# Side-chain changes in a minibinder against a YceI family protein

The target is a YceI family protein from Halomonadaceae.

Target sequence: MRSAIALIIGVWMMGWLSTAQADATAWDIVQDESRLGFVATQDGDEFEGEFAEFETEIRFSKAALEESRFDVTIDVTSIDAGNSQRNDALPDEEWFFFERFPQASYVTSAIREGDEAPFEALGTLTLRGIEREVVLPFEWRTDGDRASMQGRTTLNRTDFGIGQGEWAEDDTVAYPVEVVVDLTLERSD

Starting binder: MSPNERTLEALLASGDRFLLKKFLRFLQKKEAAAARDGSSSPAEREENRRLIRMAKQGLREMREAKR

This is the structural model for those sequences.
């Protein structure tokens, strides 16, 4: 009887320690306070755009970076490049080719402390069927059950085959595109 | 003057490279379709090829003027 009680207490203590290591915090984005944007250049003039529809699975804790991850699915057809002439071109084969590649994804392999920014996400961006490793430097601020995340990185559109044929040169639309991530989040667990 | 020539002249006058490139792609698709199915007369195809040449020349001139 007393030996069985001691074993039960010991299992309780080990189980308690195991749950103390568990997961990074789960977060849901607040859609109407969040933006997945970009800055591009046409004819030497910068313009802003965004993707209006995206889904996230986000786990993040500063104390548990090894358990932290981002898994983002983007509705490419939700893109808005700021005017109708640009928007009318984006579904085309030479650009995003909506009919074949309606979704993009970003899935992290690691989140770590960064050099220039407090943190870095290392992940695979799949866009227009092409996979590239993309490092996303970012900040994270937590205030109770809410958080904010801000990150920026620059991509070359030609690495993803965005703008082909008559668009392949940089004489109209420049090659660099700055991705701008600005999320408001609520704790979901 | 055909509707497509009228459109091309307006785009050349505007200097809008983005729209001119988009219209050039439209003309090229039209030529490719005509080559596949013979839907256009020889005269219509030659006119469309002339418009393609005009659009390409306009884009070259805009590129040179930008320097």
């Amino acid at each position: 009887m007393r030996s069985a009680i001691a074993l039960i207490i010991g299992v309780w203590m080990m189980g308690w320690l195991s749950t103390a290591q568990a997961d990074a915090t789960a977060w849901d984005i607040v859609q109407d306070e969040s933006r997945l944007g970009f800055v591009a250049t046409q004819d030497g003039d910068e313009f802003e755009g965004e993707f209006a529809e995206f889904e996230t699975e986000i786990r993040f804790s500063k104390a548990a970076l090894e358990e932290s991850r981002f898994d983002v699915t983007i509705d490419v057809t939700s893109i808005d490049a700021g005017n109708s002439q640009r928007n009318d071109a984006l579904p085309d084969e030479e650009w995003f080719f909506f009919e074949r590649f309606p979704q993009a994804s970003y899935v992290t392999s690691a989140i770590r402390e960064g050099d220039e920014a407090p943190f870095e996400a290392l992940g695979t961006l799949t866009l227009r069927g092409i996979e590239r490793e993309v490092v996303l430097p970012f900040e994270w601020r937590t205030d109770g059950d809410r958080a904010s995340m801000q990150g920026r990185t620059t991509l070359n559109r030609t690495d993803f085959g965005i703008g082909q044929g008559e668009w392949a040169e940089d004489d109209t639309v420049a090659y660099p595109v700055e991705v701008v991530v600005d999320l408001t989040l609520e704790r979901s667990d | 003057m055909s509707p497509n020539e009228r459109t091309l002249e307006a785009l050349l006058a505007s200097g809008d490279r983005f729209l001119l490139k988009k219209f050039l792609r439209f003309l090229q698709k039209k030529e490719a379709a005509a080559a596949r199915d013979g839907s256009s007369s020889p005269a219509e195809r030659e006119e469309n090829r002339r418009l393609i040449r005009m659009a390409k020349q306009g884009l070259r001139e805009m590129r040179e003027a930008k320097r």

Nothing here has been measured in a lab; all structures and effects on binding are computed predictions.

## Candidate 1: Phe18Tyr

The verdict on Phe18Tyr is a large predicted loss. In the starting design, Phe18 on the binder's second helix nestles among target residues Gln42, Arg86, Ala89, Trp167, Thr172 and Val173. Tyrosine adds only a hydroxyl, yet the variant cannot be placed reliably, suggesting little tolerance for extra bulk or polarity here. The starting design remains the running best.

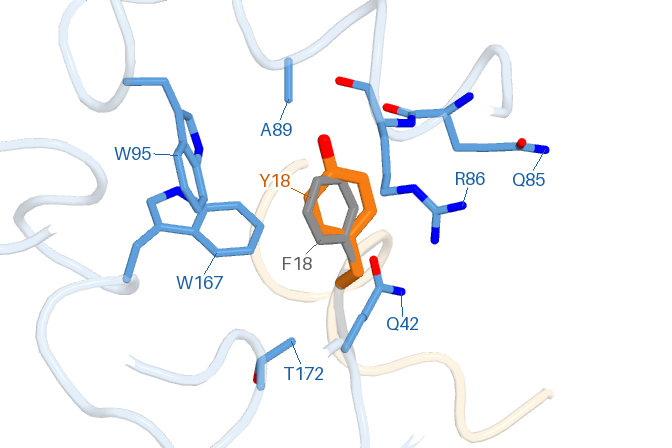
Phe18Tyr overlaid on the earlier pose, with the old side chain gray, the new one orange and target residues, including Gln42, Arg86 and Trp167, blue. Dashes in these pictures mark polar contacts in a single prediction; the description keeps to bonds found in a majority of the models.

## Candidate 2: Lys21Ile

The Lys21Ile variant is predicted to associate more readily than the running best, and replaces it. The lysine, also on helix 2, forms a salt bridge with target Asp171 and hydrogen bonds to Thr172 and the Glu166 backbone. Isoleucine gives these up, keeps the packing against Glu166 and Trp167, and rests against Thr172. Binder Arg63 also gains a salt bridge and a backbone hydrogen bond with target Glu166, which may share the credit with the nonpolar packing.

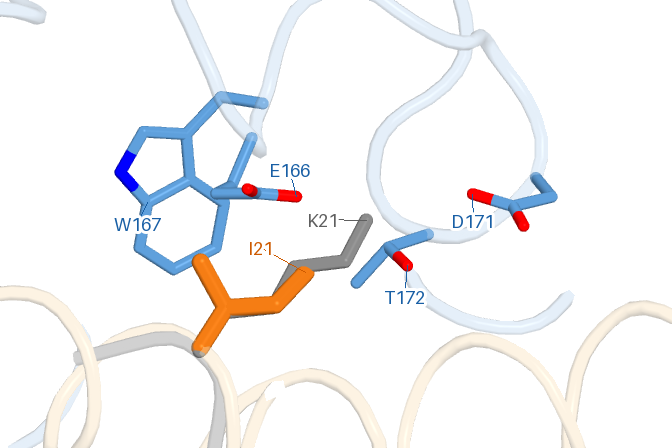
Lys21Ile beside target Glu166, Trp167, Asp171 and Thr172.

## Candidate 3: Phe18Tyr

With Ile21 in place, Phe18Tyr makes the modelled binder far less sticky and is dropped. Phenylalanine occupies much the same pocket, now touching target Gln85 rather than Ala89, while the tyrosine variant again finds no dependable position.

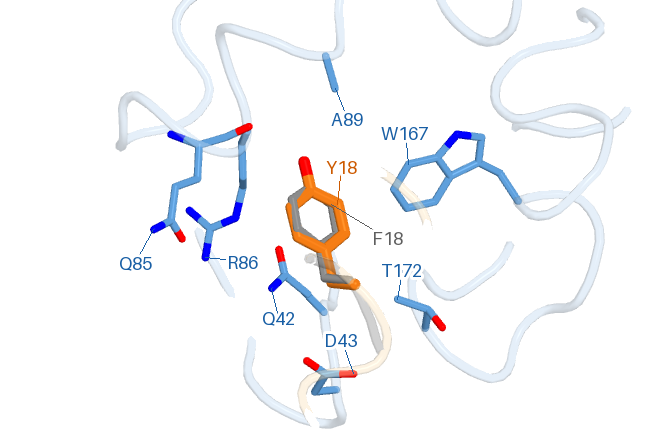
Phe18Tyr superimposed on the earlier pose, near target Gln42, Gln85, Arg86 and Trp167.

## Candidate 4: Arg17Ile

Applied to this binder, Arg17Ile is predicted to benefit binding, and it is carried forward. This helix 2 arginine pairs with target Asp43 and hydrogen bonds to Thr172 and the Asp171 backbone. Isoleucine simply lies against Asp171 and Thr172, while binder Lys22 picks up a hydrogen bond to target Gln85. Exposed polar contacts compete with water, so a compact nonpolar side chain may be worth more here.

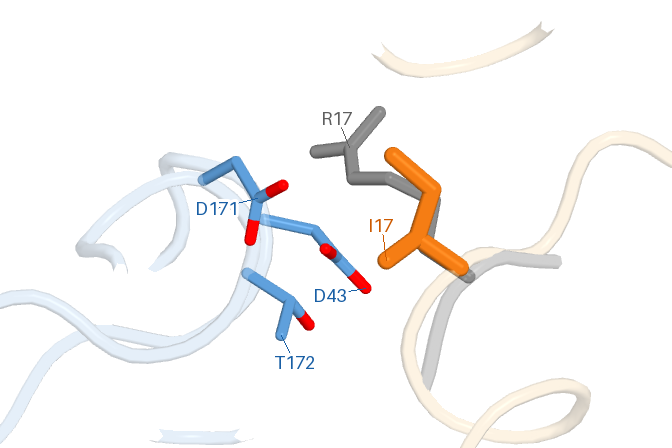
Arg17Ile with target Asp43, Asp171 and Thr172.

## Candidate 5: Phe18His

For Phe18His, the computed verdict is a large loss, so Phe18 stays. The variant has no trustworthy placement from which to read contacts. Histidine's smaller, more polar ring probably cannot replace the phenyl ring against target Trp167 and Val173.

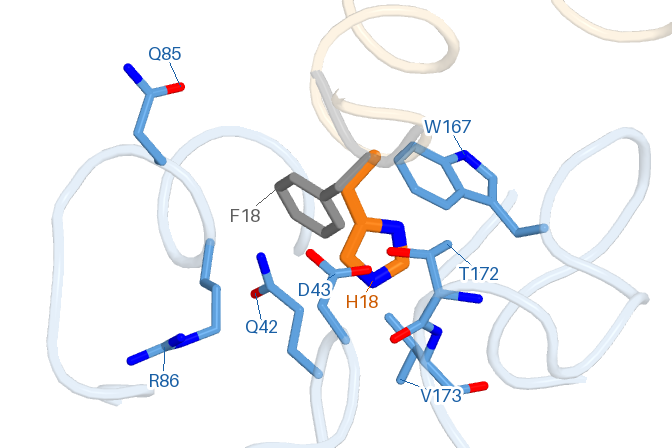
Phe18His laid onto the earlier pose, among target Gln42, Arg86, Trp167 and Val173.

## Candidate 6: Leu19Gln

The Leu19Gln variant is expected to associate far less readily than the running best and is discarded. Leu19, on the binder's helix 2, leans on target Gln85; with glutamine, the binding arrangement becomes uncertain. The position may need nonpolar character, though such a modest contact hardly explains so large a drop.

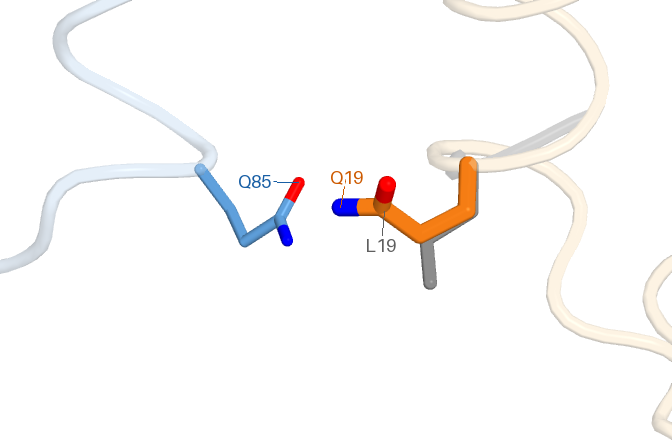
Leu19Gln overlaid on the earlier pose, next to target Gln85.

## Candidate 7: Asp16Glu

Asp16Glu is predicted to render the binder much less sticky and is not kept. This binder loop residue sits near the like charge of target Asp43, and the variant cannot be positioned with confidence. Glutamate might bring the charges closer, or disturb the loop leading into helix 2.

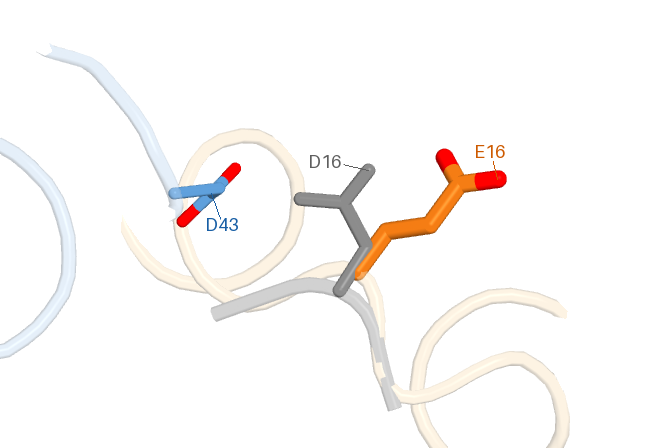
Asp16Glu superimposed on the earlier pose, near target Asp43.

## Candidate 8: Phe18Tyr

Applied to the Arg17Ile/Lys21Ile binder, Phe18Tyr is predicted to be highly detrimental and is rejected. Once more, phenylalanine's packing gives way to an uncertain placement. Changing the neighbouring binder residue apparently does nothing to accommodate the hydroxyl.

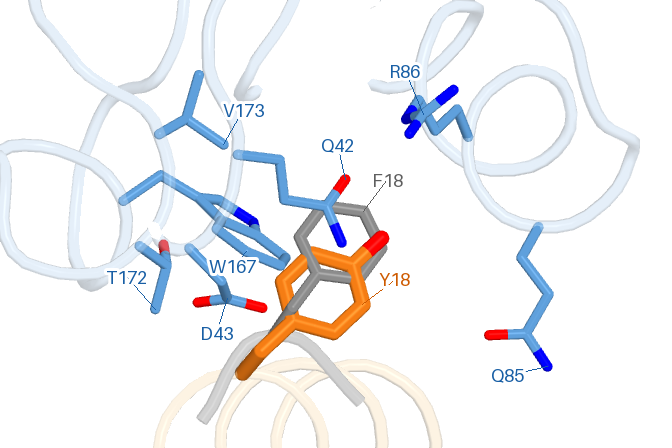
Phe18Tyr among target Gln42, Gln85, Arg86, Trp167 and Val173.

## Candidate 9: Lys22Met

Lys22Met comes out as a predicted gain and joins the running best. The helix 2 lysine hydrogen bonds to the side chain and backbone of target Gln85 and touches Trp167. Methionine loses those bonds but packs against Asp88, Ala89 and Trp167, a patch that plausibly suits its flexible, uncharged chain. The gain comes despite binder Lys66 losing its hydrogen bond to the target's Asp171 backbone.

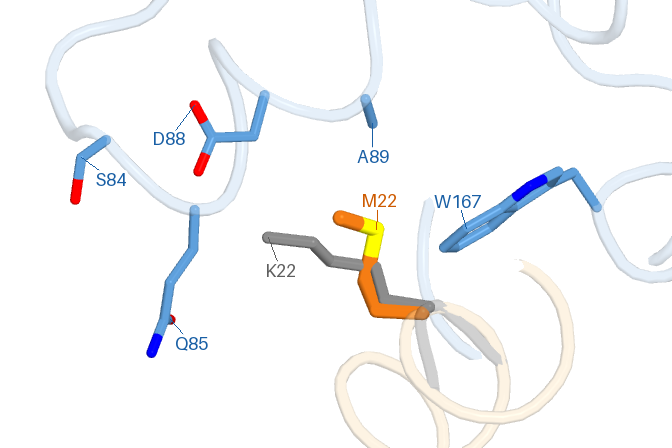
Lys22Met with target Gln85, Asp88, Ala89 and Trp167.

## Candidate 10: Arg50Glu

The Arg50Glu variant is predicted to associate about as readily as the running best, which stays unchanged. Neither side chain at this helix 3 position makes lasting contact with the target, which probably explains why reversing the charge matters so little. Binder Lys66 regains its hydrogen bond to target Asp171 without evident benefit.

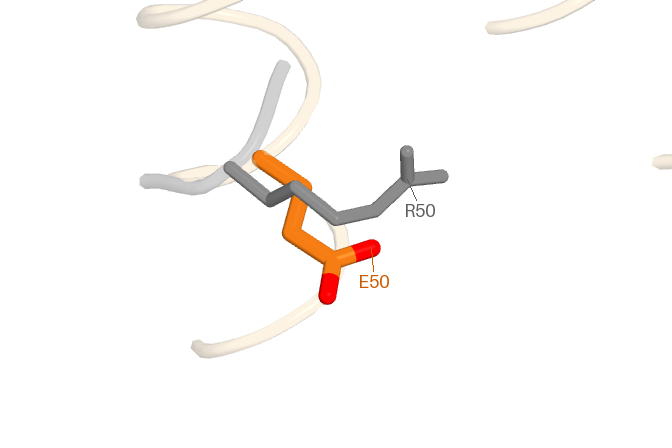
Arg50Glu, with no target residue close enough to draw.

## Candidate 11: Lys29Tyr

Lys29Tyr leaves the modelled binder less sticky and is set aside. Lys29 on helix 2 forms a salt bridge with target Asp92, whereas tyrosine finds no consistent partner. Binder Arg25 also stops packing against target Glu94. These losses seem to outweigh the return of binder Lys66's hydrogen bond.

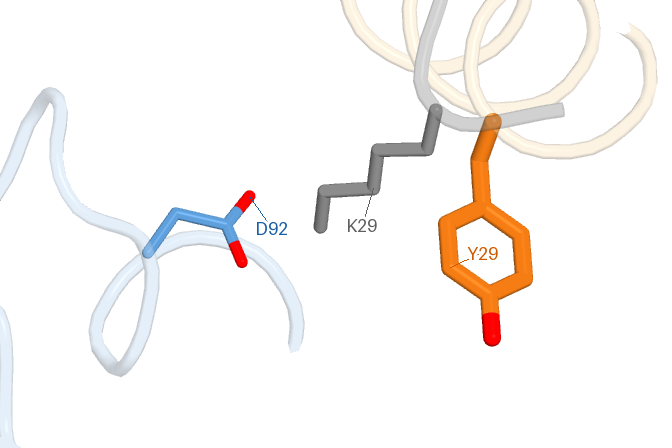
Lys29Tyr beside target Asp92.

## Candidate 12: Arg67His

In this binder, Arg67His is predicted to be detrimental, so the arginine stays. The binder's last residue only grazes target Glu169, and histidine makes no stable contact. Again binder Arg25 loses its packing against target Glu94 while binder Lys66 recovers its hydrogen bond. The cost may be indirect; the contacts do not settle it.

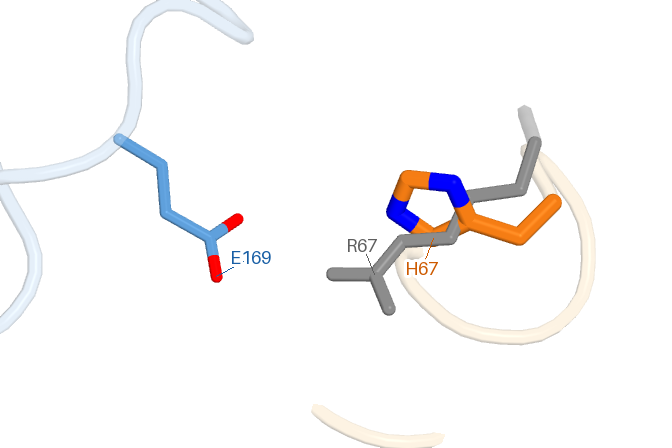
Arg67His near target Glu169.

## Candidate 13: Phe18Gln

The verdict on Phe18Gln is a predicted loss, and it is not adopted. Glutamine retains none of phenylalanine's pocket contacts, and the binder sits differently on the target. That fits the idea that the phenyl ring anchors the interface.

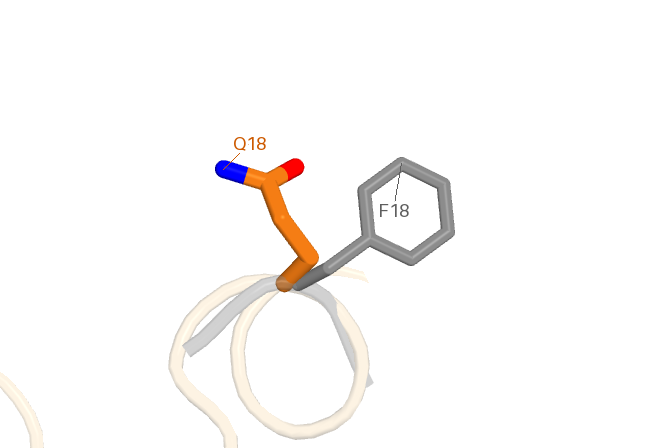
Phe18Gln with the old binder laid onto the new pose and no target residue near enough to draw.

## Candidate 14: Lys66Glu

The Lys66Glu variant is computed to associate far less readily than the running best and is dropped. Lys66 on helix 3 only brushes target Asp171, yet with glutamate no reliable complex emerges. Repulsion from the acidic target loop carrying Glu166, Glu169 and Asp171 is a likelier cause than the lost contact.

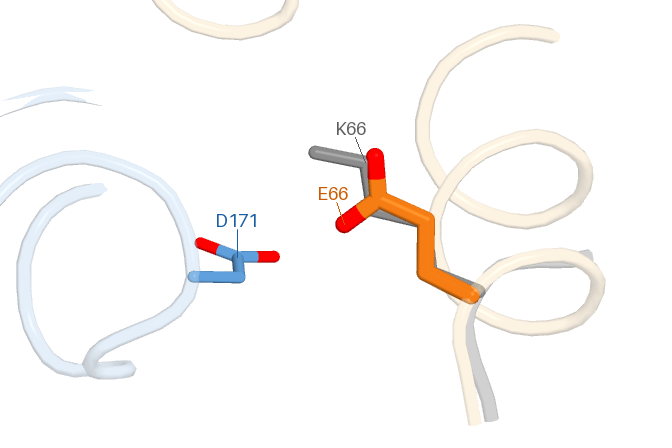
Lys66Glu beside target Asp171.

## Candidate 15: Arg63Leu

Arg63Leu is expected to make the binder far less sticky and is rejected. From helix 3, the arginine forms salt bridges with target Glu166, Glu169 and Asp171 and hydrogen bonds to the Glu166 backbone. Leucine can do none of this, and the binder shifts, placing it against target Thr77, Phe98, Glu99 and Pro102. The charged network probably helps hold the original orientation.

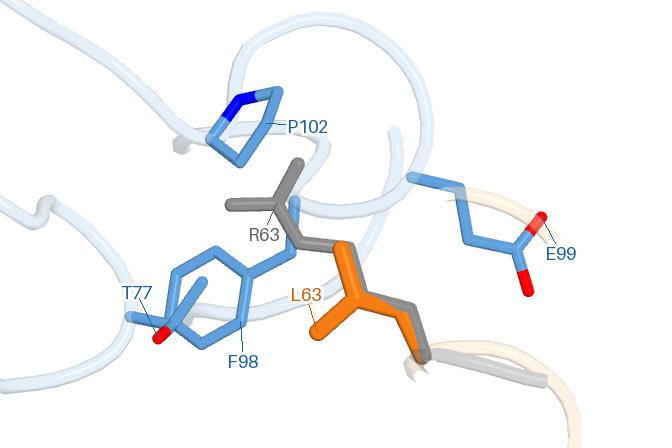
Arg63Leu with the old binder laid onto the new pose, near target Thr77, Phe98, Glu99 and Pro102.

## Candidate 16: Leu19Val

Applied here, Leu19Val is predicted to help binding, giving a new running best. Valine only skims target Gln85, where leucine packs against it, so the contacts do not explain the gain. Taken with Leu19Gln, the result suggests a preference for a small nonpolar side chain.

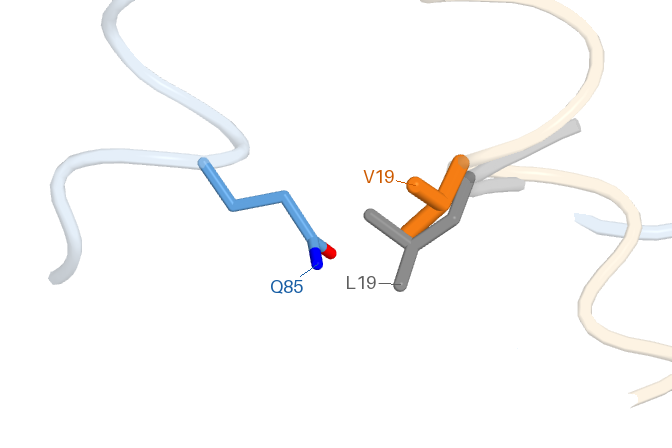
Leu19Val next to target Gln85.

## Candidate 17: Phe18Trp

Phe18Trp comes out as a large predicted loss and is not kept. Tryptophan touches the same target residues as phenylalanine and adds a hydrogen bond to the Gln85 backbone. Target Asp43 even gains a salbridge partner in binder Lys66 and no longer lies close to binder Asp16. However, binder Ile17 loses its packing against target Asp171 and Thr172, so the larger ring may be levering its neighbour off the surface.

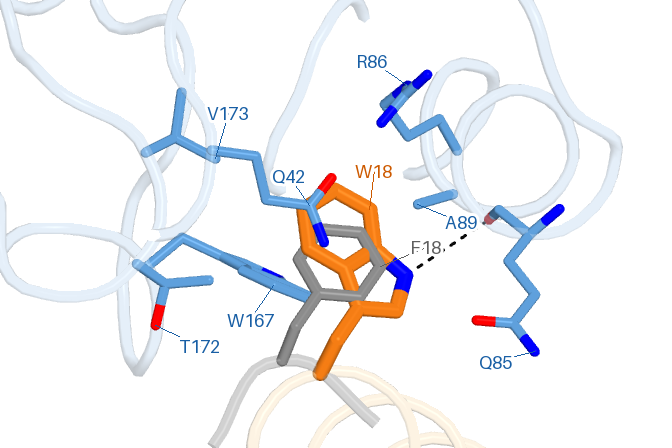
Phe18Trp among target Gln42, Gln85, Arg86, Trp167 and Thr172.

## The final design: Arg17Ile/Leu19Val/Lys21Ile/Lys22Met

The overall best design is predicted to bind far better than the start, with a confidently modelled interface.

Final sequence: MSPNERTLEALLASGDIFVLIMFLRFLQKKEAAAARDGSSSPAEREENRRLIRMAKQGLREMREAKR

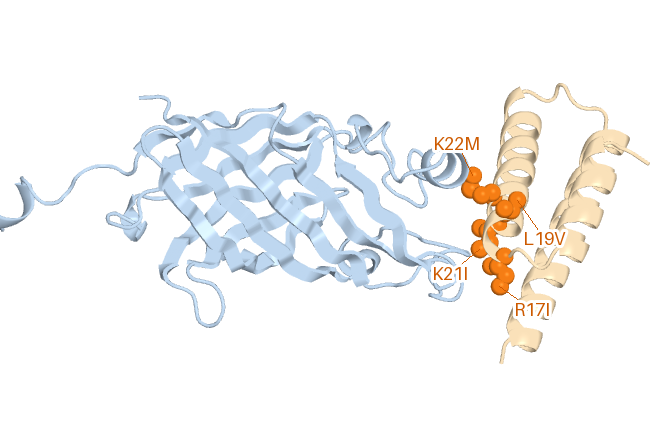
The final complex, with the target pale blue, the binder pale orange and side chains that differ from the start as orange spheres.

## What this target wants from a binder

The predictions favor phenylalanine at binder position 18, seated among target Gln42, Gln85, Arg86, Trp167, Thr172 and Val173. Around it they favor nonpolar side chains, even at the expense of polar contacts: Ile17 against target Asp171 and Thr172, Ile21 and Met22 against target Trp167, and a small valine at binder position 19.

Beyond that core, they favor positive charge facing the target's acidic patches. Binder Arg63 engages target Glu166, Glu169 and Asp171, binder Arg25 pairs with target Asp92 and Glu94, and binder Lys29 also reaches Asp92.

In the binder, the predictions argue against larger or more polar replacements for Phe18, glutamine at 19, glutamate at 16 or 66, and giving up the positive side chains at 29, 63 or 67.